# Design review: a nanobody against a DUF2087 domain-containing protein

The target was a DUF2087 domain-containing protein from Syntrophomonas, possibly a single domain of it: MENKKIISRENFIKRLLNIFLRSGLSEFPSDYTNLHVLLKSAILTLDKTAIFSEKEINRNLDYWISNISNLTPMKDIDHVTLRRMLVDAGYLTRNRDGSCYQVSLSGDGQPVFDDAIEQVDVIAVIKSEREEIARRKREYMEKLNSP

The starting binder was a nanobody (VHH) of 126 residues: QVQLQESGGGLVQAGGSLRLSCAASGNTSGIALMGWYRQAPGKERELVASILRDYGGYYADSVKGRFTISRDNAKNTVYLQMNSLKPEDTAVYYCAARLSSRDFDTPGRGGGFDYWGQGTQVTVSS

Backbone model:
């Protein structure tokens, strides 16, 4: 078995923040690792043991998109587009008639994620970094106004 | 059913270039991921590069900067451009493809490849 590089929790969070906090998200990243970090982050909130109807998976993904959109602009990626990419990249398995979805096991064609990533609260991480950026900007502006 | 046919292998001097092609035929509309594996003598098969539809490709560290994977959707063909070839690149190269839709009752297939080509030999002489 050929070992791939493992994406650490720290690298995952760094990439996650770069994806969501720079200028908003209008399309999927073209970079392989960033694409998979985004896709992994979307499935972290899904029940790994559940079988979802199409309606249920759409609701879950739309909820995730809504939460991200409250924190940073997320343009032109809707829940249908996200669902299709999750299936194509192997994070969701869709049955032949499209009636059922479930979270997939990792495998070839995906990076290997450190198990510690399963504990990452994506929304909290993004929110915390937004607040820190705002704090640093206020401090910088205060320094510019200091004699 | 999907059938994969590799071509473009051969013998080349170190520092040279080759372009592998993999033509997919049959029911190809459901193919999401295509990739290239290689197996050198005495070694395990390793994923060299893969491409997910129109998005960026994965590359093994040993080939980054030298190999480029690309896809021509009109021809249902994936390519591997191999530049600056080294003797260590000597292997049989296999094309592989993964479908978007899969049966739930096939455990462990979530990230695997569904179809494989016959392989094409690449030999890099020093």
């Amino acid at each position: 078995m050929e070992n791939k590089k493992i994406i650490s929790r720290e690298n995952f969070i760094k990439r996650l923040l770069n994806i969501f906090l720079r200028s908003g998200l209008s399309e999927f990243p073209s970079d392989y690792t960033n694409l998979h970090v985004l896709l992994k982050s979307a499935i972290l909130t899904l029940d790994k043991t559940a079988i979802f109807s199409e309606k249920e998976i759409n609701r879950n993904l739309d909820y995730w998109i809504s939460n991200i959109s409250n924190l940073t602009p997320m343009k032109d990626i809707d829940h249908v587009t996200l669902r299709r990419m999750l299936v194509d990249a192997g994070y969701l398995t869709r049955n032949r008639d499209g009636s059922c979805y479930q979270v997939s096991l990792s495998g070839d064609g995906q990076p290997v994620f450190d198990d510690a990533i399963e504990q990452v609260d994506v929304i909290a991480v993004i929110k915390s970094e937004r607040e820190e950026i705002a704090r640093r900007k206020r401090e910088y502006m205060e320094k510019l106004n200091s004699p | 059913q999907v059938q994969l046919q590799e071509s473009g292998g051969g013998l080349v001097q170190a520092g040279g270039s080759l372009r592998l092609s993999c033509a997919a035929s049959g029911n190809t509309s459901g193919i999401a991921l295509m990739g290239w594996y290689r197996q050198a003598p005495g070694k395990e098969r390793e994923l060299v590069a893969s491409i997910l539809r129109d998005y960026g490709g994965y590359y093994a560290d040993s080939v980054k900067g030298r190999f480029t994977i690309s896809r021509d959707n009109a021809k249902n063909t994936v390519y591997l451009q191999m530049n600056s070839l080294k003797p260590e690149d000597t292997a049989v190269y296999y094309c592989a493809a993964r479908l978007s839709s899969r049966d739930f009752d096939t455990p462990g297939r979530g990230g695997g490849f569904d179809y494989w080509g016959q392989g094409t030999q690449v030999t890099v002489s020093s």

The site took in the target's loop around Phe28, helical residues including Tyr32, Leu35, Met85 and Asp88, the strand and loop segment from Thr93 to Gln102, and a loop at Asp108. At the start, the binder's CDR2 lay against the helices, while CDR3 reached from the target's Asp88 across Arg94 and Arg96 to Asp108.

All structures here were computed, and every statement about binding came from a prediction about the interface, with nothing measured. Each variant was compared with the working design, meaning the best one up to that point. Edited residues always belong to the binder, and numbering runs sequentially along each chain, without an antibody numbering scheme.

## Across the site: CDR1, CDR2 and CDR3

When the binder was given lysine in place of Gly57, predicted binding went down. The CDR2 glycine had only grazed the target's Tyr32, and the variant could not be placed on the target with confidence. So faint a contact did not explain the loss, and the edit was set aside.

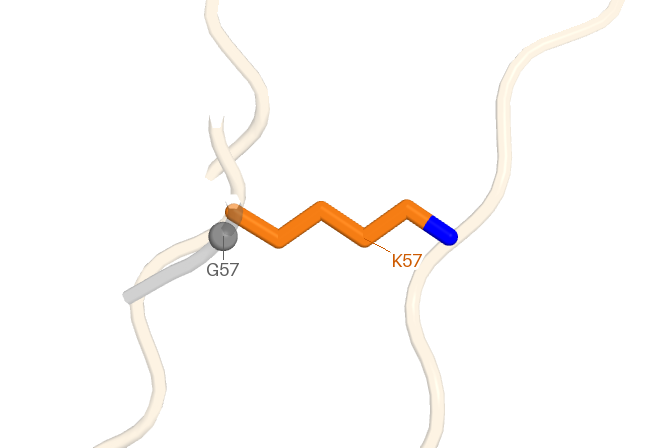
Lysine in place of Gly57, with the old side chain gray and the new one orange; target residues, blue in these close-ups, were too distant to draw here. Only one of the repeated predictions is pictured each time, with dashes for its possible hydrogen bonds; the text counts only contacts that most of the models share.

The binder was next changed by tyrosine in place of Asp103, with no net effect on predicted binding. The CDR3 aspartate had formed a salt bridge with the target's Arg96, whereas the ring lay along Arg94, Asn95 and Arg96. The pose shifted, adding backbone hydrogen bonds from CDR2 to the target's Pro29 and Ser30 but breaking the bond from the binder's Tyr37 to the target's Asp108. Gains and losses apparently cancelled, and the starting design stayed.

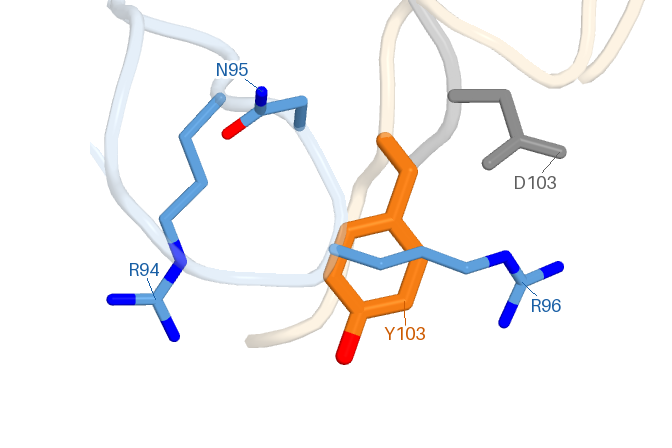
Tyrosine in place of Asp103, with the target's Arg94, Asn95 and Arg96.

For arginine in place of Ala32, the computed change in binding was a large decrease. This CDR1 alanine had rested against the target's Asp88. An arginine might in principle pair with that acid, but no reliable pose emerged. The binder's Arg53, Arg98 and Ser100 already surrounded Asp88, probably leaving little room for a long side chain.

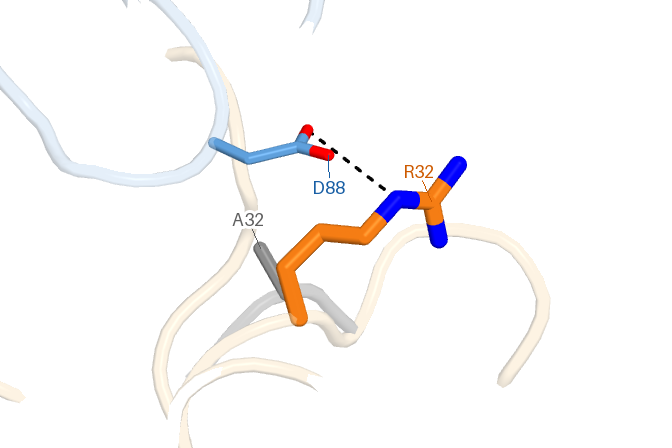
Arginine in place of Ala32, with the target's Asp88.

Phenylalanine in place of Ser50 was predicted to be a major setback. The CDR2 serine had lightly touched the target's Gly109, and with the ring present the modelled complex became uncertain. A light contact evidently did not guarantee space for an aromatic group.

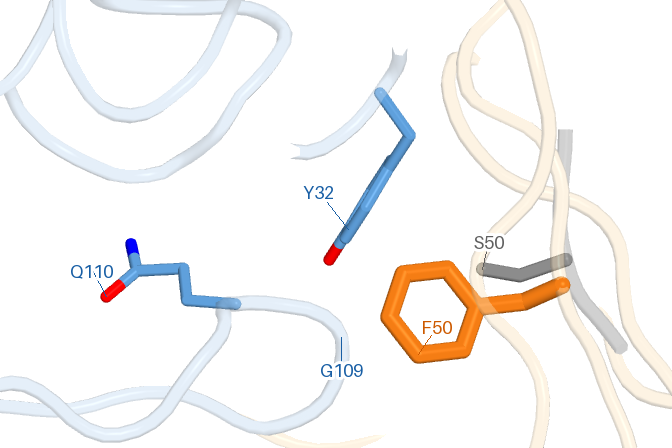
Phenylalanine in place of Ser50, with the target's Tyr32, Gly109 and Gln110.

The variant with phenylalanine in place of Leu52 was computed to be a much weaker binder than the working design. The CDR2 leucine had sat against the target's Asp88 and Ala89, and its replacement left no trustworthy pose. Both side chains are hydrophobic, so the size and flat shape of the ring were the likelier problem. The starting design remained the working design.

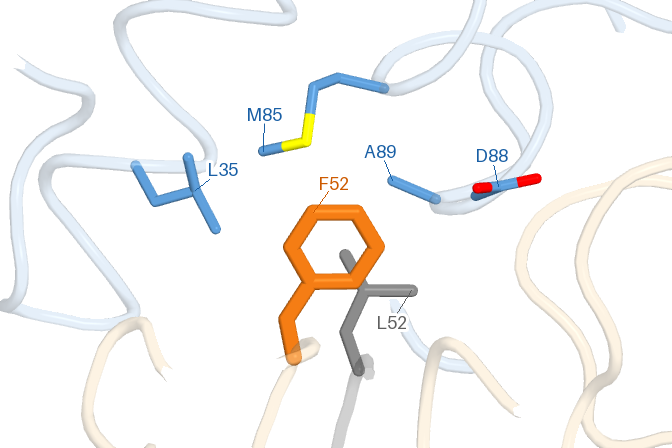
Phenylalanine in place of Leu52, with the target's Leu35, Met85, Asp88 and Ala89.

## CDR3 along the target's Arg94 strand

The binder bearing proline in place of Ser101 was predicted to hold the target better than the working design. The serine's hydrogen bond to the target's Arg94 gave way to packing of the proline ring against that residue. The pose shifted too: the binder's Leu52 reached the target's Leu35, Tyr55 left Leu35 and met Glu27, and Gly56 made a backbone hydrogen bond with Pro29. The binder's Tyr37 and Gly111 lost hydrogen bonds to the target's Asp108. Proline restricts the backbone and may have held CDR3 in a shape that suited the strand. The edit was carried forward.

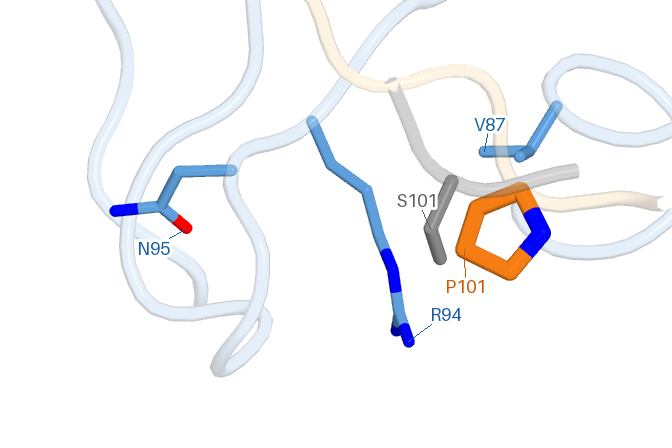
Proline in place of Ser101, with the target's Val87, Arg94 and Asn95.

When tyrosine in place of Asp103 was applied to this new working design, predicted binding went up. In the shifted pose the aspartate had no salt bridge and merely brushed the target's Arg94 and Asn95, while the tyrosine packed against Asn95 and Arg96. An aromatic ring offers a broad face to amide and guanidinium groups, and this time it cost no ion pair, which probably explained the different result. Tyr103 was kept.

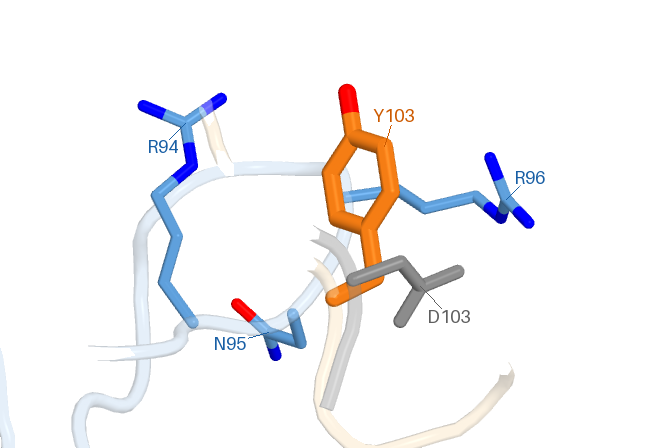
Tyrosine in place of Asp103 in the Pro101 design, with the target's Arg94, Asn95 and Arg96.

The binder was then changed by glycine in place of Pro101, and severe impairment of modelled binding followed. Proline's packing on the target's Arg94 was reduced to a glancing contact with Val87. Although the binder's Tyr103 picked up Arg94, CDR2 lost its contact with the target's Glu27 and backbone bonds to Pro29 and Tyr32. Together with the serine result, this suggested that stiffness and packing at position 101 supported both loops. The proline stayed.

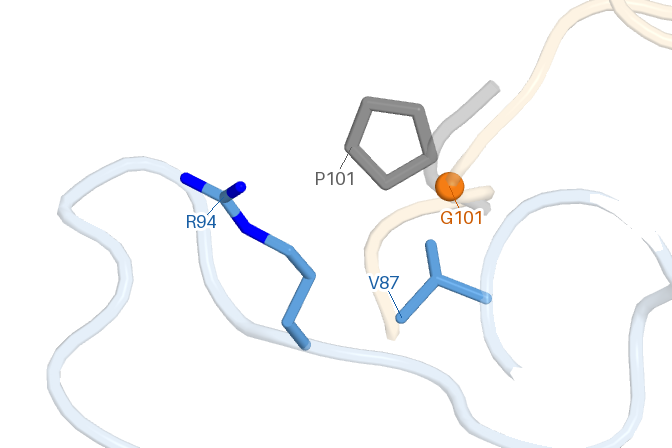
Glycine in place of Pro101, with the target's Val87 and Arg94.

For threonine in place of Phe104, the predicted change in binding was a steep decrease. The phenylalanine had nestled among the target's Thr93, Arg94, Asn95, Cys100 and Gln102, with a backbone hydrogen bond to Arg94. Threonine hardly reached Arg94. The binder's Pro101 and Arg102 also lost their hold on that residue, and its Arg53 ended up near the like-charged Arg84 of the target. The ring appeared to anchor the whole loop, and it was retained.

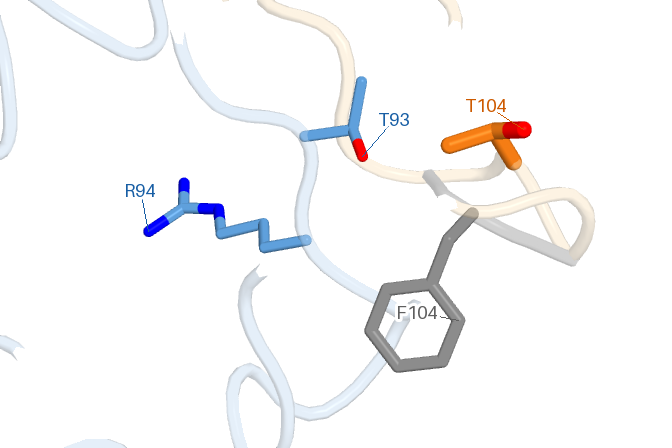
Threonine in place of Phe104, with the old binder laid onto the new pose and the target's Thr93 and Arg94 drawn.

## CDR2 at the helices and the target's Pro29 loop

Methionine in place of Leu52 was, by prediction, a serious setback. Leucine by now touched the target's Leu35, Met85, Asp88 and Ala89, and methionine kept all but Leu35. The binder's Tyr55 also lost the target's Glu27, and Gly56 lost its bond to Pro29. The flexible, unbranched chain seemingly could not fill the space as leucine did, so the edit was dropped.

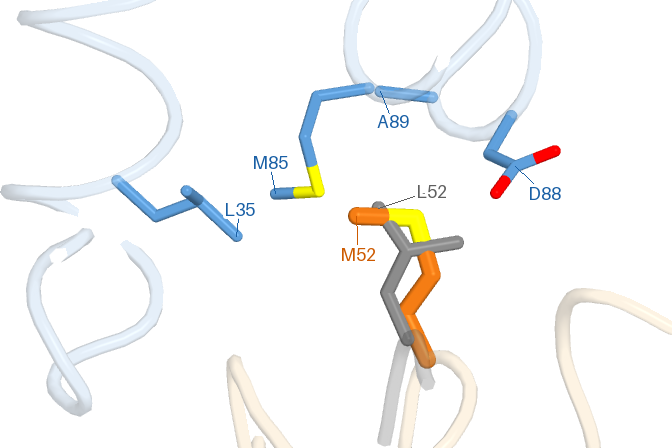
Methionine in place of Leu52, with the target's Leu35, Met85, Asp88 and Ala89.

The variant with lysine in place of Gly57, now built on Pro101 and Tyr103, was a stronger predicted binder than the working design. Glycine and lysine made the same backbone hydrogen bonds with the target's Ser30 and Tyr32, so the contacts did not account for the gain. Those bonds had been absent from the starting design, where the same edit lowered predicted binding. Possibly a less flexible residue helped only once this backbone pairing was in place. Lys57 joined the working design.

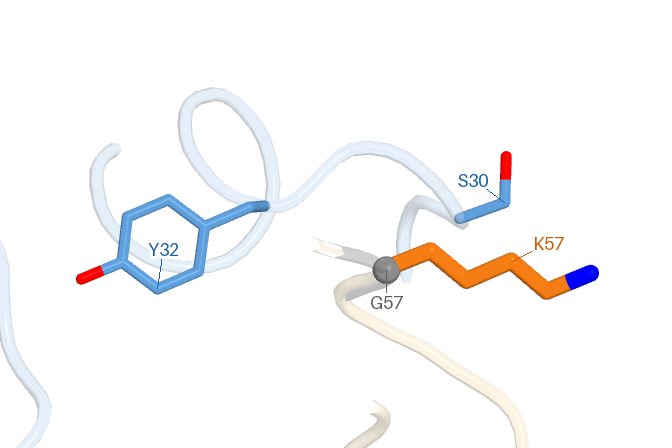
Lysine in place of Gly57, with the target's Ser30 and Tyr32.

The binder bearing glycine in place of Tyr55 was expected to stick far worse than the working design. The tyrosine had covered the target's Glu27, Phe28, Pro29 and Met85, and without it no dependable pose was found. Removing the ring presumably stripped CDR2 of its main cover for this largely nonpolar patch.

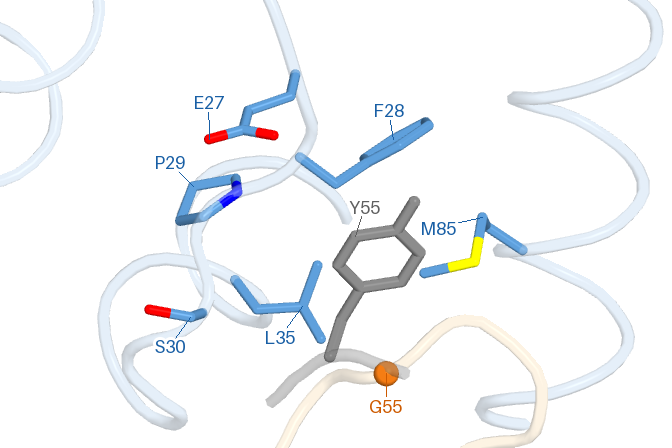
Glycine in place of Tyr55, with the target's Glu27, Phe28, Pro29, Ser30, Leu35 and Met85.

With arginine in place of Gly56, computed binding fell sharply. The glycine had made backbone hydrogen bonds with the target's Pro29 and Ser30, and the variant had no convincing placement. So close an approach of the main chains probably left no room for arginine, or required backbone angles that glycine adopts most easily.

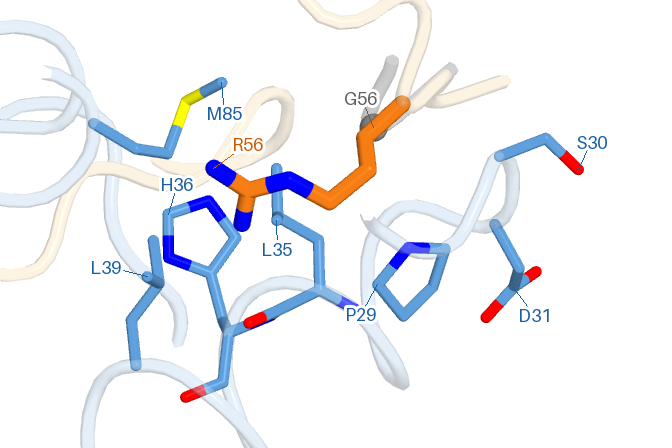
Arginine in place of Gly56, with the variant laid onto the earlier design's pose near the target's Pro29, Ser30, Asp31, Leu35 and Met85.

The binder was changed by alanine in place of Leu52, and the predicted result was heavy impairment. A methyl group was probably too short to span the target's Leu35, Met85, Asp88 and Ala89, and the pose became unreliable. Larger, more flexible and smaller replacements had now all fared badly, pointing to a close fit for leucine. The working design was unchanged.

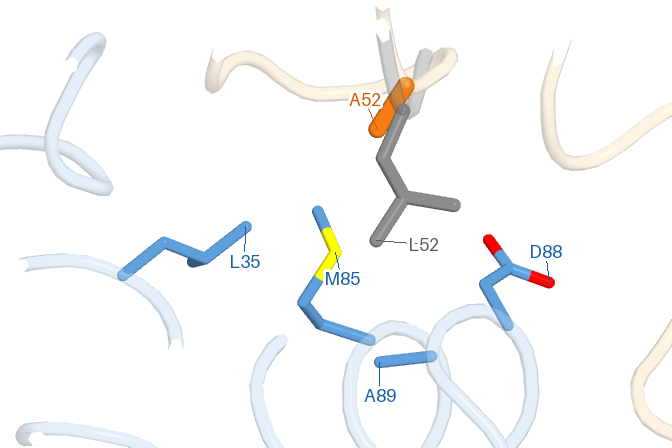
Alanine in place of Leu52, with the variant laid onto the earlier design's pose beside the target's Leu35, Met85, Asp88 and Ala89.

## Loop positions near the target's Asp108, Ser30 and Asp88

For arginine in place of Gly110, the computed change in binding was negligible. Both residues only skimmed the target's Asp108 from CDR3, and no salt bridge formed. An opposite charge nearby was apparently not enough, and the glycine stayed.

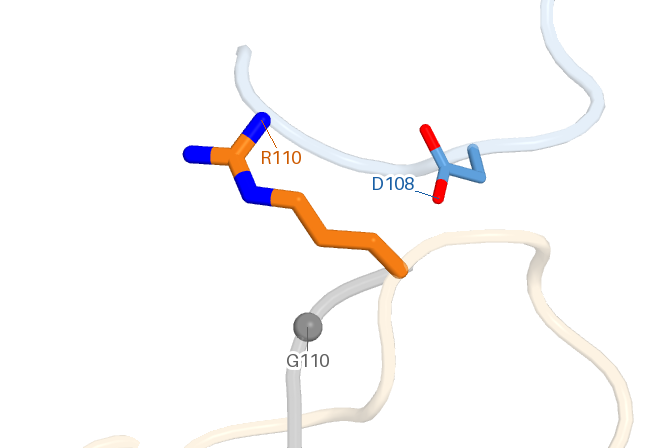
Arginine in place of Gly110, with the target's Asp108.

Glutamine in place of Lys57 was predicted to be a wash. It preserved the backbone bonds to the target's Ser30 and Tyr32 and added some packing on Ser30. This implied that lysine's charge was not the source of its earlier benefit. The working design kept lysine.

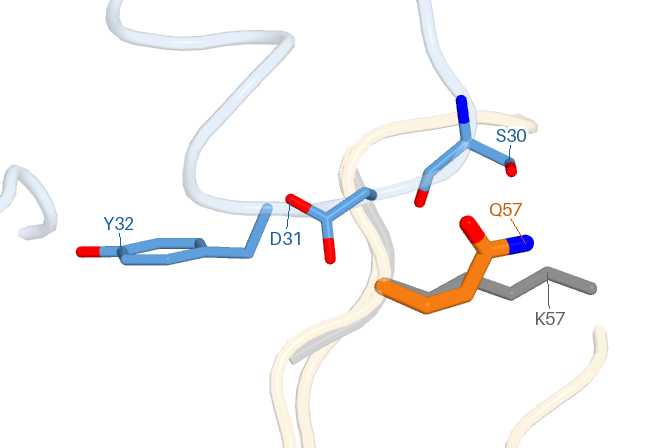
Glutamine in place of Lys57, with the target's Ser30, Asp31 and Tyr32.

The variant with glycine in place of Ser100 was about equal to the working design in predicted binding. The CDR3 serine had packed against and hydrogen bonded to the target's Asp88, while glycine made only faint contact with Val87 and Asp88. New packing of the binder's Pro101 on the target's Val87, and of Tyr103 on Arg94, may have compensated. The edit was not adopted.

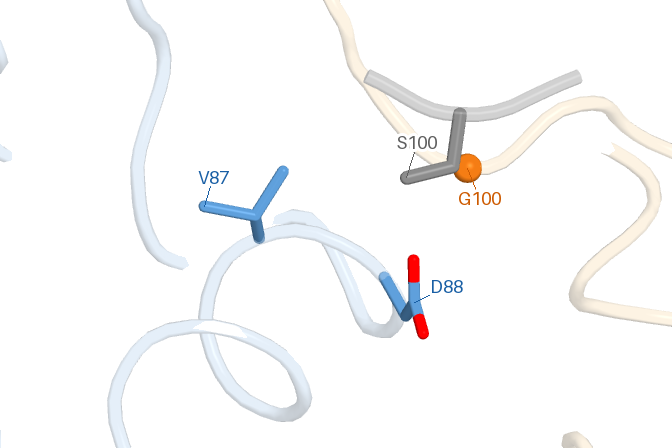
Glycine in place of Ser100, with the target's Val87 and Asp88.

## The interface as a whole

The best design overall carried Lys57, Pro101 and Tyr103: QVQLQESGGGLVQAGGSLRLSCAASGNTSGIALMGWYRQAPGKERELVASILRDYGKYYADSVKGRFTISRDNAKNTVYLQMNSLKPEDTAVYYCAARLSPRYFDTPGRGGGFDYWGQGTQVTVSS

Its predicted binding was far better than the starting design's, and its interface was modelled with confidence.

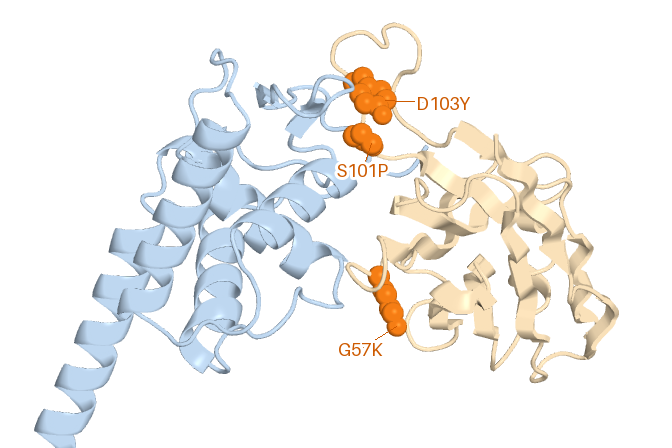
The whole final complex, with the target pale blue, the binder pale orange and the side chains that differ from the start as orange spheres.

The predictions favored a binder that gripped two surfaces. In CDR2, they favored leucine at 52 against the target's Leu35 and Met85, an aromatic ring at 55 over Phe28 and Pro29, and glycine at 56 for backbone pairing. Once that pairing was established, lysine or glutamine served at 57. In CDR3, they favored a rigid proline at 101 against the target's Arg94, tyrosine at 103 alongside it on Asn95 and Arg96, and a large ring at 104 as the anchor.

In the final model, the binder's Arg53 and Asp105 formed salt bridges with the target's Asp88 and Arg96 respectively, though neither was tested by an edit. Binder positions 100 and 110 tolerated the changes tried. The predictions argued against bulk at 32, 50 and 56, reshaping Leu52, loosening position 101, and removing the rings at 55 and 104. They also favored retesting an edit after the pose had moved, since the outcomes at 57 and 103 depended on the design that carried them.